The target is CutA, a divalent-cation tolerance protein from Synechococcales cyanobacteria. The site lies toward the end of its chain, mainly on a helix and the loop that follows it, and the binder is a nanobody of 116 residues. Every complex here is a computer model, and every binding outcome is a prediction drawn from such models, with nothing measured.

The target sequence is: MILVLTTEADEGKAGSLADLLLERGLAACVSLTPVLSRYRWQGELHRESEVQLLIKSTKAQLDALHRLVMERHSYDTPEWLTWPAQSSVAYGNWVAASCFSET

The starting nanobody is: EVQLVESGGGQVETGGSLRLSCQASGSISSYNALAWFRQRPGKEREFVATISPSGTYSTYGSSVKGRFTISRDNAKSTVYLQMNSLKPEDTAVYYCYAADPRTQSWGQGTQVTVSS

Backbone model:
């Protein structure tokens, strides 16, 4: 299975993106986590409340998932981190069976 | 827990066709995932095909895409797998699978044997 991490500006935007991914069959599950982000930009320290999306999907959906997230994400340069994950057999089967879009 | 019973397996020559059926003991319209898996000799169980709740979209394993077609009939509580252009490497036990986020159900499996 493939895990994807991206972060939206707030719960409303994160929820809307998660729902869209699920409706399109591009993910089996999306977990949302409130986060406090700290970063430097234009010489200043920023503190932002954001919502992190952990997307559980498969390699077969990854290209379509990437295109849709880049199209619909509220940021100009969205966080896009992906990695393969080993899962329990039962969970991996459920994830594979719950993704319906073809690449 | 839904009970799933596969049928339609058997022996067929290379290039032949088979249609598998999976009968559920209850309504299948409530499940988020309906799929076929298979276990080839000496291999782990692998994904074959899945169909969306509406029946509009499906996804296939790369080894069967273009040859196999999954479908569903909610009125009969049945999921089908049409297997065309069969190859010896399609020889496996085929399992019906139904799941929601908390519960997974498997059929007993049906043997498909493709001879040269």
């Amino acid at each position: 299975m493939i895990l994807v991490l991206t972060t939206e500006a707030d719960e409303g935007k994160a929820g809307s993106l998660a729902d869209l991914l699920l409706e399109r069959g591009l993910a089996a599950c999306v977990s949302l986590t409130p986060v406090l982000s700290r970063y430097r930009w234009q010489g200043e320290l920023h503190r932002e409340s954001e919502v992190q999306l952990l997307i559980k999907s498969t390699k077969a959906q990854l290209d379509a998932l990437h295109r849709l997230v880049m199209e619909r994400h509220s940021y100009d340069t969205p966080e896009w981190l992906t990695w393969p994950a080993q899962s329990s057999v039962a969970y991996g089967n459920w994830v594979a069976a719950s993704c319906f879009s073809e690449t | 827990e839904v009970q799933l019973v596969e049928s339609g397996g058997g022996q067929v020559e290379t290039g032949g066709s088979l249609r598998l059926s999976c009968q559920a003991s209850g309504s299948i319209s409530s499940y988020n995932a309906l799929a076929w898996f298979r276990q080839r000799p000496g291999k782990e169980r692998e994904f074959v095909a899945t169909i969306s709740p509406s029946g509009t979209y499906s996804t296939y394993g790369s080894s069967v895409k273009g040859r196999f077609t999954i479908s569903r009939d909610n009125a009969k509580s049945t999921v089908y797998l049409q297997m065309n252009s069969l190859k010896p490497e399609d020889t496996a036990v085929y399992y019906c699978y139904a799941a929601d986020p908390r519960t997974q159900s498997w059929g007993q499996g049906t043997q498909v044997t493709v001879s040269s």

Numbering runs sequentially along each chain, without an antibody numbering scheme. At the start, the nanobody's CDR3 and framework lie against the target's helix, from Ala90 to Ala97, while CDR2 meets the target's Ala97, Cys99 and Phe100. All changes are made in the nanobody, and each mutant is compared with the baseline, the best design so far.

Tighter or looser binding after Ala33Leu/Thr50Asp/Ser58Gly? Far looser, by prediction. In the baseline, Ala33 of CDR1 and Thr50 of CDR2 both rest against the target's Ala97, and Thr50 also hydrogen-bonds to that residue's backbone and touches the target's Phe100. Ser58 has no lasting contact. The mutant cannot be placed reliably on the target. Leucine may crowd a close fit, and aspartate may bury a charge, but the three changes cannot be judged separately.

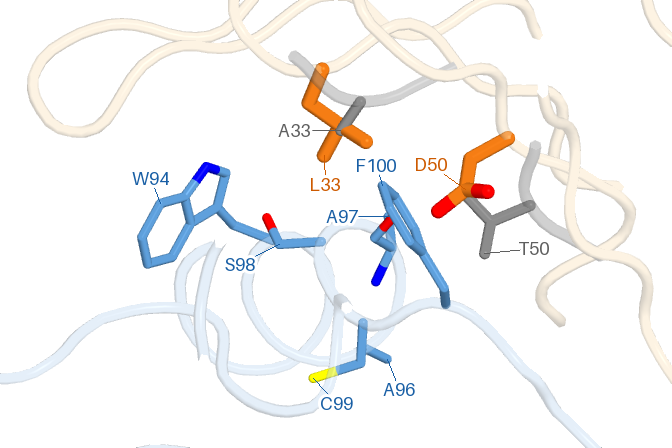
Thr50Asp and Ala33Leu near the target's Trp94 and Ala96 to Phe100, with old side chains in gray, new ones in orange and target residues in blue. In every panel, a dashed line is a polar contact in that particular model; the description keeps to bonds found in a majority of the models.

Is Ser29Leu/Asp100Thr a predicted upgrade over the baseline? No, it's a sideways move. Position 29 in CDR1 stays clear of the target, and position 100 in CDR3 only grazes the target's Trp94, as aspartate or threonine. The nanobody's Asn32 gains a hydrogen bond to the target's Ser98, without evident benefit. The baseline stands.

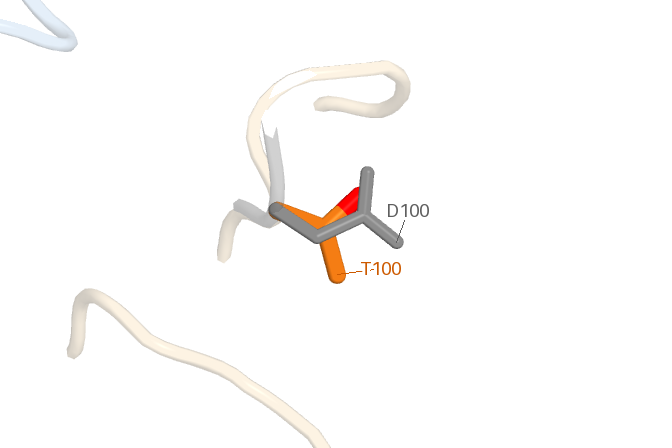
Asp100Thr, with no target residue near enough to be drawn.

Would you expect Pro53Met/Thr59Asn/Tyr97Ala to lose or gain affinity? It is predicted to lose a great deal. In CDR2, Pro53 sits against the target's Phe100, and Thr59 hydrogen-bonds to the backbone of the target's Cys99. Tyr97 of CDR3 lies on the target's Asn93 and Ala97 and bonds to the backbone of its Trp94. Alanine can supply neither that broad surface nor that bond. With three contacts disturbed at once, the model finds no convincing arrangement.

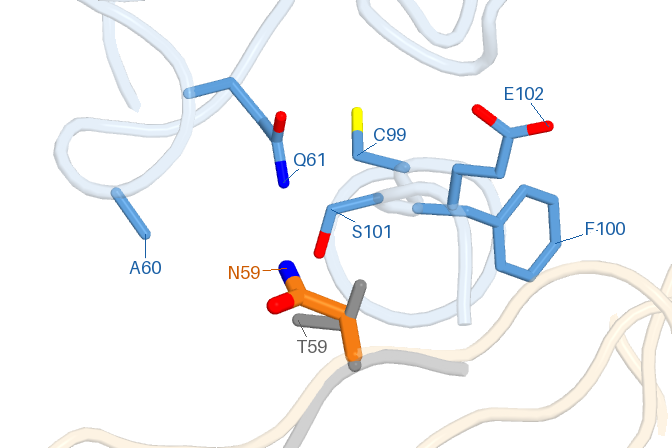
Thr59Asn beside the target's Ala60, Gln61 and Cys99 to Glu102.

True or false: Tyr57Lys/Thr59Leu/Tyr97Trp would favor binding in the model. False; it would strongly disfavor it. Tyr57 of CDR2 only brushes the target's Phe100, but the other two changes remove hydroxyl groups from residues that hydrogen-bond to the target's backbone. Again no dependable complex emerges. Tryptophan keeps position 97 aromatic, so perhaps tyrosine's exact shape matters, though the other changes could be responsible.

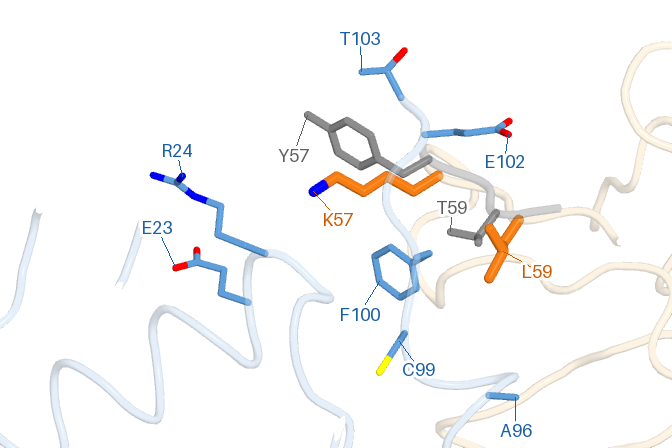
Thr59Leu and Tyr57Lys, with target residues including Arg24, Cys99, Phe100 and Glu102.

Is it true that Ile51Thr/Ser52Thr would leave binding unaffected? No, predicted binding drops. Before and after, CDR2 position 51 skims the target's Phe100 and position 52 presses against it, so the contacts do not explain the loss. Threonine's extra methyl group may fit poorly at 52, or losing isoleucine may weaken the loop's support.

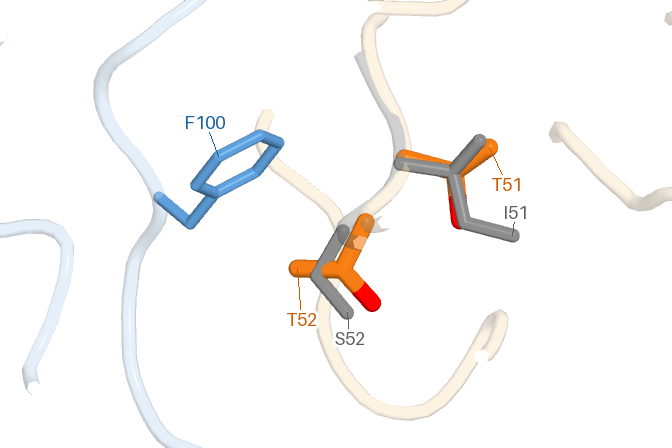
Ser52Thr and Ile51Thr beside the target's Phe100.

Is Tyr57Gly/Asp100Thr worth pursuing? Yes, it is predicted to bind better, and both changes enter the baseline. Gly57 lightly touches the target's Phe100, Ser101 and Glu102, and the neighboring Thr56 gains a hydrogen bond to that Glu102. Thr100 still just grazes the target's Trp94. Some packing is lost, by Thr50 on the target's Phe100, Tyr97 on its Asn93 and Gln104 on its Ala90.

Asp100Thr has already appeared in a neutral mutant, which points toward the glycine without proving it. Small and flexible, glycine may let CDR2 settle along the target's tail. In this baseline, Thr56 also bonds through its backbone to the target's Thr103, and Ser58 pairs backbone to backbone with the target's Ser101.

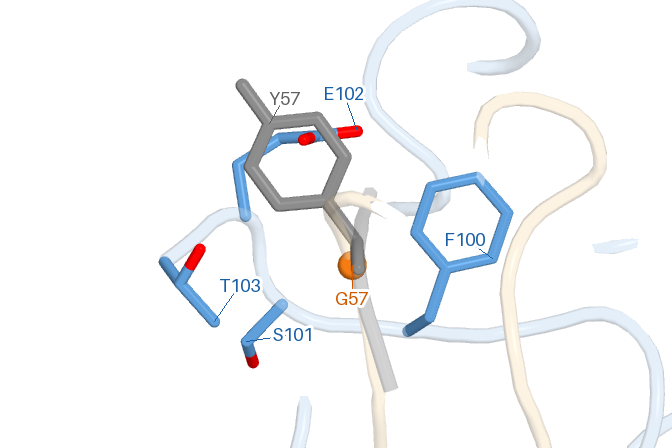
Tyr57Gly alongside the target's Phe100 to Thr103.

Does the model give tighter or looser binding after Ser52Phe/Thr56Asn? Much looser. Little Ser52 lies against the target's Phe100, while Thr56 holds the target's Glu102 and Thr103 through hydrogen bonds. The mutant has no trustworthy placement. Two phenylalanine rings can pack well together, but only if there is room, and position 52 may offer very little.

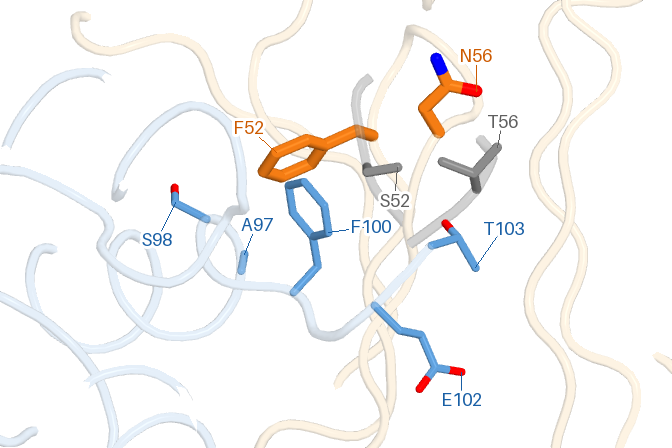
Ser52Phe and Thr56Asn near the target's Ala97, Ser98, Phe100, Glu102 and Thr103.

Is Gly57Trp/Gln104Leu an upgrade for predicted binding? No, it's a steep downgrade. Trp57 packs against the target's Phe100 and Ser101, which glycine merely brushed, but Thr56 loses its bond to the target's Glu102 and Ser58 its pairing with Ser101. In CDR3, Leu104 lacks glutamine's hydrogen bond to the backbone of the target's Ala90 and only skims its Trp94. The added packing apparently cannot repay losses at both ends of the site.

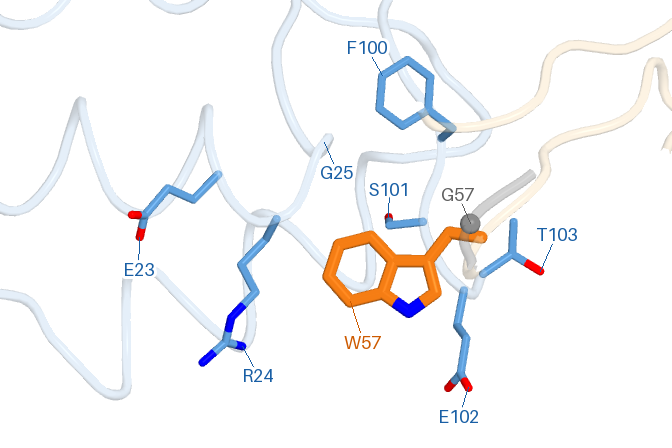
Gly57Trp between the target's Glu23 to Gly25 and Phe100 to Thr103.

Can you tell me whether Asn32Asp/Thr56Arg loses or gains affinity? Neither, as predicted, so the baseline stays. Position 32 in CDR1 has no stable contact either way. Arg56 gives up threonine's hydrogen bonds to the target's Glu102 and Thr103, making only light contact with its Ser101 and Glu102. Attraction between arginine and glutamate might compensate, or those bonds may matter less than they appear to.

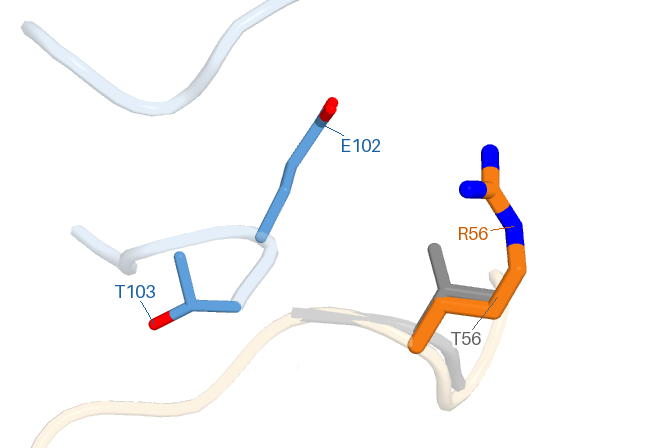
Thr56Arg near the target's Glu102 and Thr103.

True or false: Asn32Leu/Thr50Val/Gly57Arg would be expected to favor binding. False; it would disfavor it heavily. Leu32 stays away from the target. Val50 touches the target's Ala97 and Phe100 but has no hydroxyl for the backbone bond to Ala97. Arg57 packs along the target's tail and bonds to the backbone of its Glu23 and Arg24, and Tyr97 regains the target's Asn93. Meanwhile Ala33, Pro53 and Thr56 each lose a contact, suggesting that the new interactions come at the expense of the overall fit.

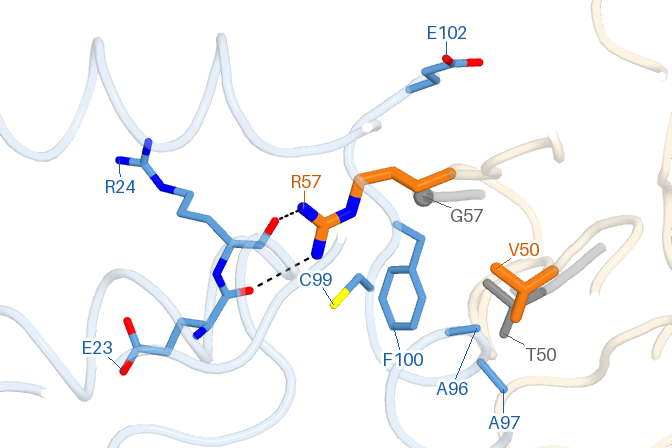
Gly57Arg and Thr50Val, with target residues including Glu23, Arg24, Ala97 and Phe100.

Would Gly57Tyr/Ser58Asp/Gln104Val leave modeled binding unaffected? No, it falls sharply. The restored Tyr57 packs on the target's Phe100 and Ser101, and Thr50 returns to that Phe100. However, Asp58 loses the backbone pairing with the target's Ser101, Thr56 lets go of its Glu102, and Val104 cannot keep the bond to its Ala90. Once more, hydrogen bonds are traded for packing, though no single change can take the blame.

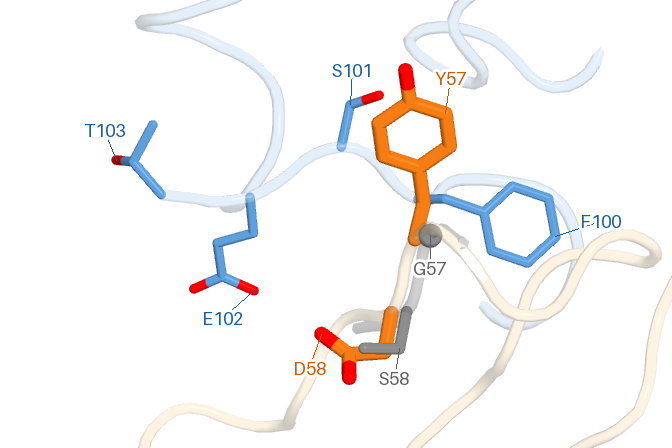
Gly57Tyr and Ser58Asp along the target's Phe100 to Thr103.

Does Asn32Asp/Thr59Trp/Thr103Ile deserve pursuing? Yes, its computed binding is better, and all three changes join the baseline. Thr59 had hydrogen bonds to the target's Gln61 and to the backbone of its Cys99 and Ser101. Trp59 replaces them with broad packing across the target's Ala60, Gln61, Phe100 and Ser101. Tyr97 and Gln104 also recover their packing on the target's Asn93 and Ala90.

The nanobody's positions 32 and 103 make no steady contact before or after, so tryptophan is the likeliest source of the gain, although it is not tested alone. Its flat ring seems suited to bridging two separate stretches of the target chain.

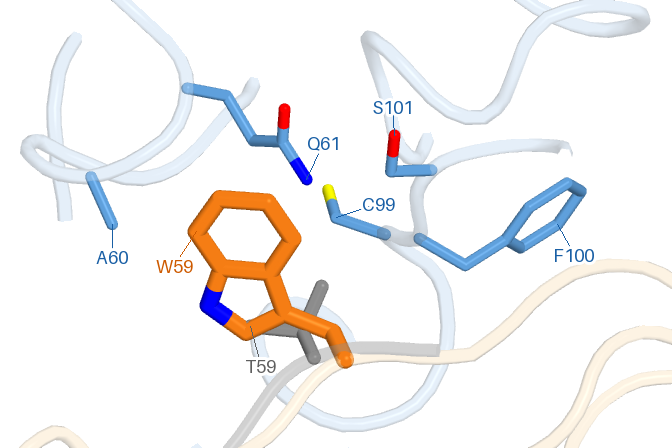
Thr59Trp among the target's Ala60, Gln61, Cys99, Phe100 and Ser101.

Tighter or looser after Thr56Arg/Gly57Tyr? The prediction is far looser. Tyr57 lies against the target's Phe100 to Glu102, while Arg56 loses all steady contact. Framework Phe37 reaches the target's Ala97, but Trp59 slips off its Gln61 and Tyr97 off its Asn93. Arg56 was tolerated in an earlier mutant that kept Gly57, so suspicion falls on the tyrosine or on the combination.

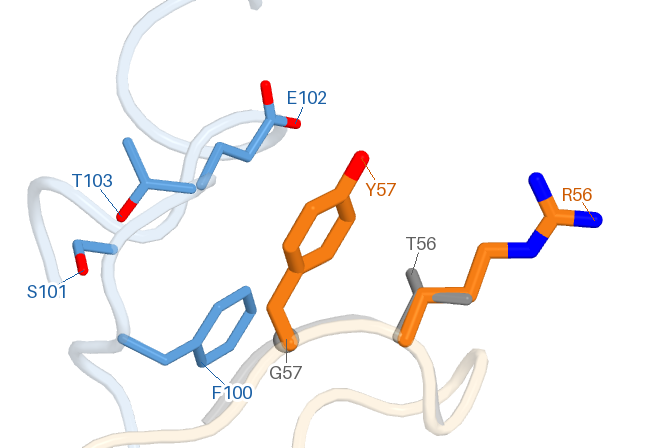
Gly57Tyr and Thr56Arg beside the target's Phe100 to Thr103.

Is Gly57Arg/Tyr97Ser/Ala99Ile an upgrade in the model? No, it's a large downgrade, with no credible complex to inspect. Serine keeps a hydroxyl at 97 but lacks the reach and ring that tyrosine uses on the target's helix. The other changes add bulk where Gly57 brushed the target's tail and Ala99 of CDR3 brushed its Trp94. Any of the three could contribute.

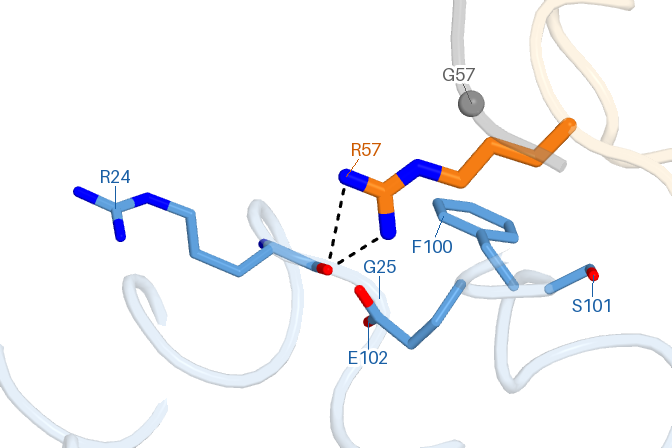
Gly57Arg near the target's Arg24, Gly25 and Phe100 to Glu102.

Does Gly57His/Pro101Leu lose or gain predicted affinity? It loses heavily. Leu101 in CDR3 packs on the target's Trp94 as proline did, although it would hold the loop less rigidly. His57 settles against the target's Phe100, and Phe37 and Thr50 add some packing, but Thr56 loses all its hydrogen bonds to the target's Glu102 and Thr103. A side chain at 57 again seems to displace CDR2 from the tail.

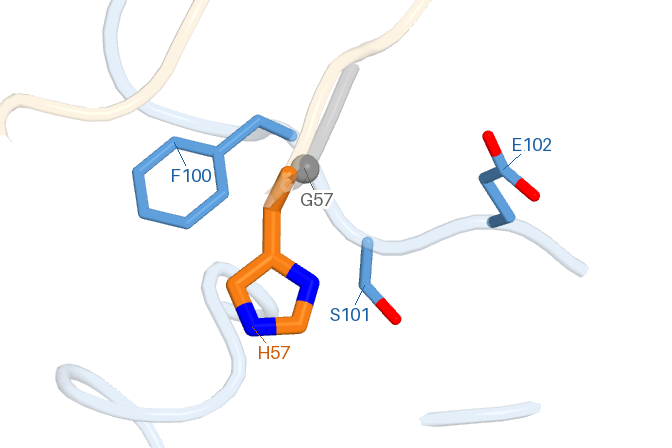
Gly57His next to the target's Phe100, Ser101 and Glu102.

True or false: Ala33Val/Ser52Val would favor computed binding. False; it would greatly disfavor it. Val33 touches the target's Ser98 as well as its Ala97, and Val52 stays against its Phe100. Framework Phe37 and Phe47 both gain contact with the target's Ala97, while Thr56 loses its bond to the target's Glu102. These shifts alone hardly explain so large a drop, but branched side chains may be wedging apart a close fit.

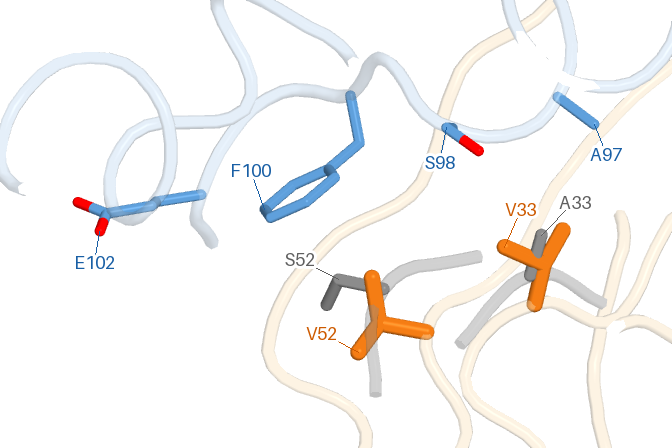
Ala33Val and Ser52Val near the target's Ala97, Ser98, Phe100 and Glu102.

The best design overall is therefore the baseline carrying Asn32Asp/Tyr57Gly/Thr59Trp/Asp100Thr/Thr103Ile. It is predicted to bind far better than the start, with moderate confidence in the modeled interface.

Its sequence is: EVQLVESGGGQVETGGSLRLSCQASGSISSYDALAWFRQRPGKEREFVATISPSGTGSWYGSSVKGRFTISRDNAKSTVYLQMNSLKPEDTAVYYCYAATPRIQSWGQGTQVTVSS

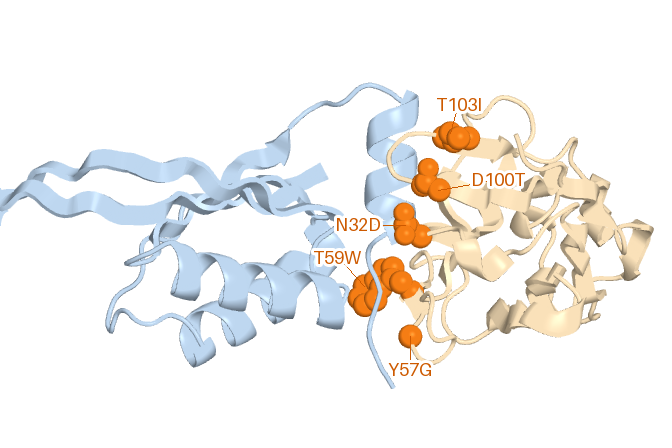
The whole final complex, with the target in pale blue, the nanobody in pale orange and the side chains that differ from the start as orange spheres.

So what does this target want? Along its helix, the predictions favor keeping the nanobody's Tyr97, Pro101 and framework aromatics Phe37, Phe47 and Trp106 for packing, with Thr50 and Gln104 offering hydrogen bonds to the target's backbone. Around the target's Ala97 and Phe100, they favor compact residues: Ala33, Ser52 and Pro53. Along its tail, they favor Gly57, flanked by Ser58 and a more negotiable Thr56, with a broad Trp59 reaching from the target's Phe100 to its Ala60 and Gln61.

They argue against adding bulk at 33, 52 or 57, replacing Tyr97, or putting purely hydrophobic residues at 50 or 104, although each warning rests on mutants with several changes. Extra contact alone is a poor guide: in these models, a large side chain appears useful at 59, while two positions away the target seems to prefer none at all.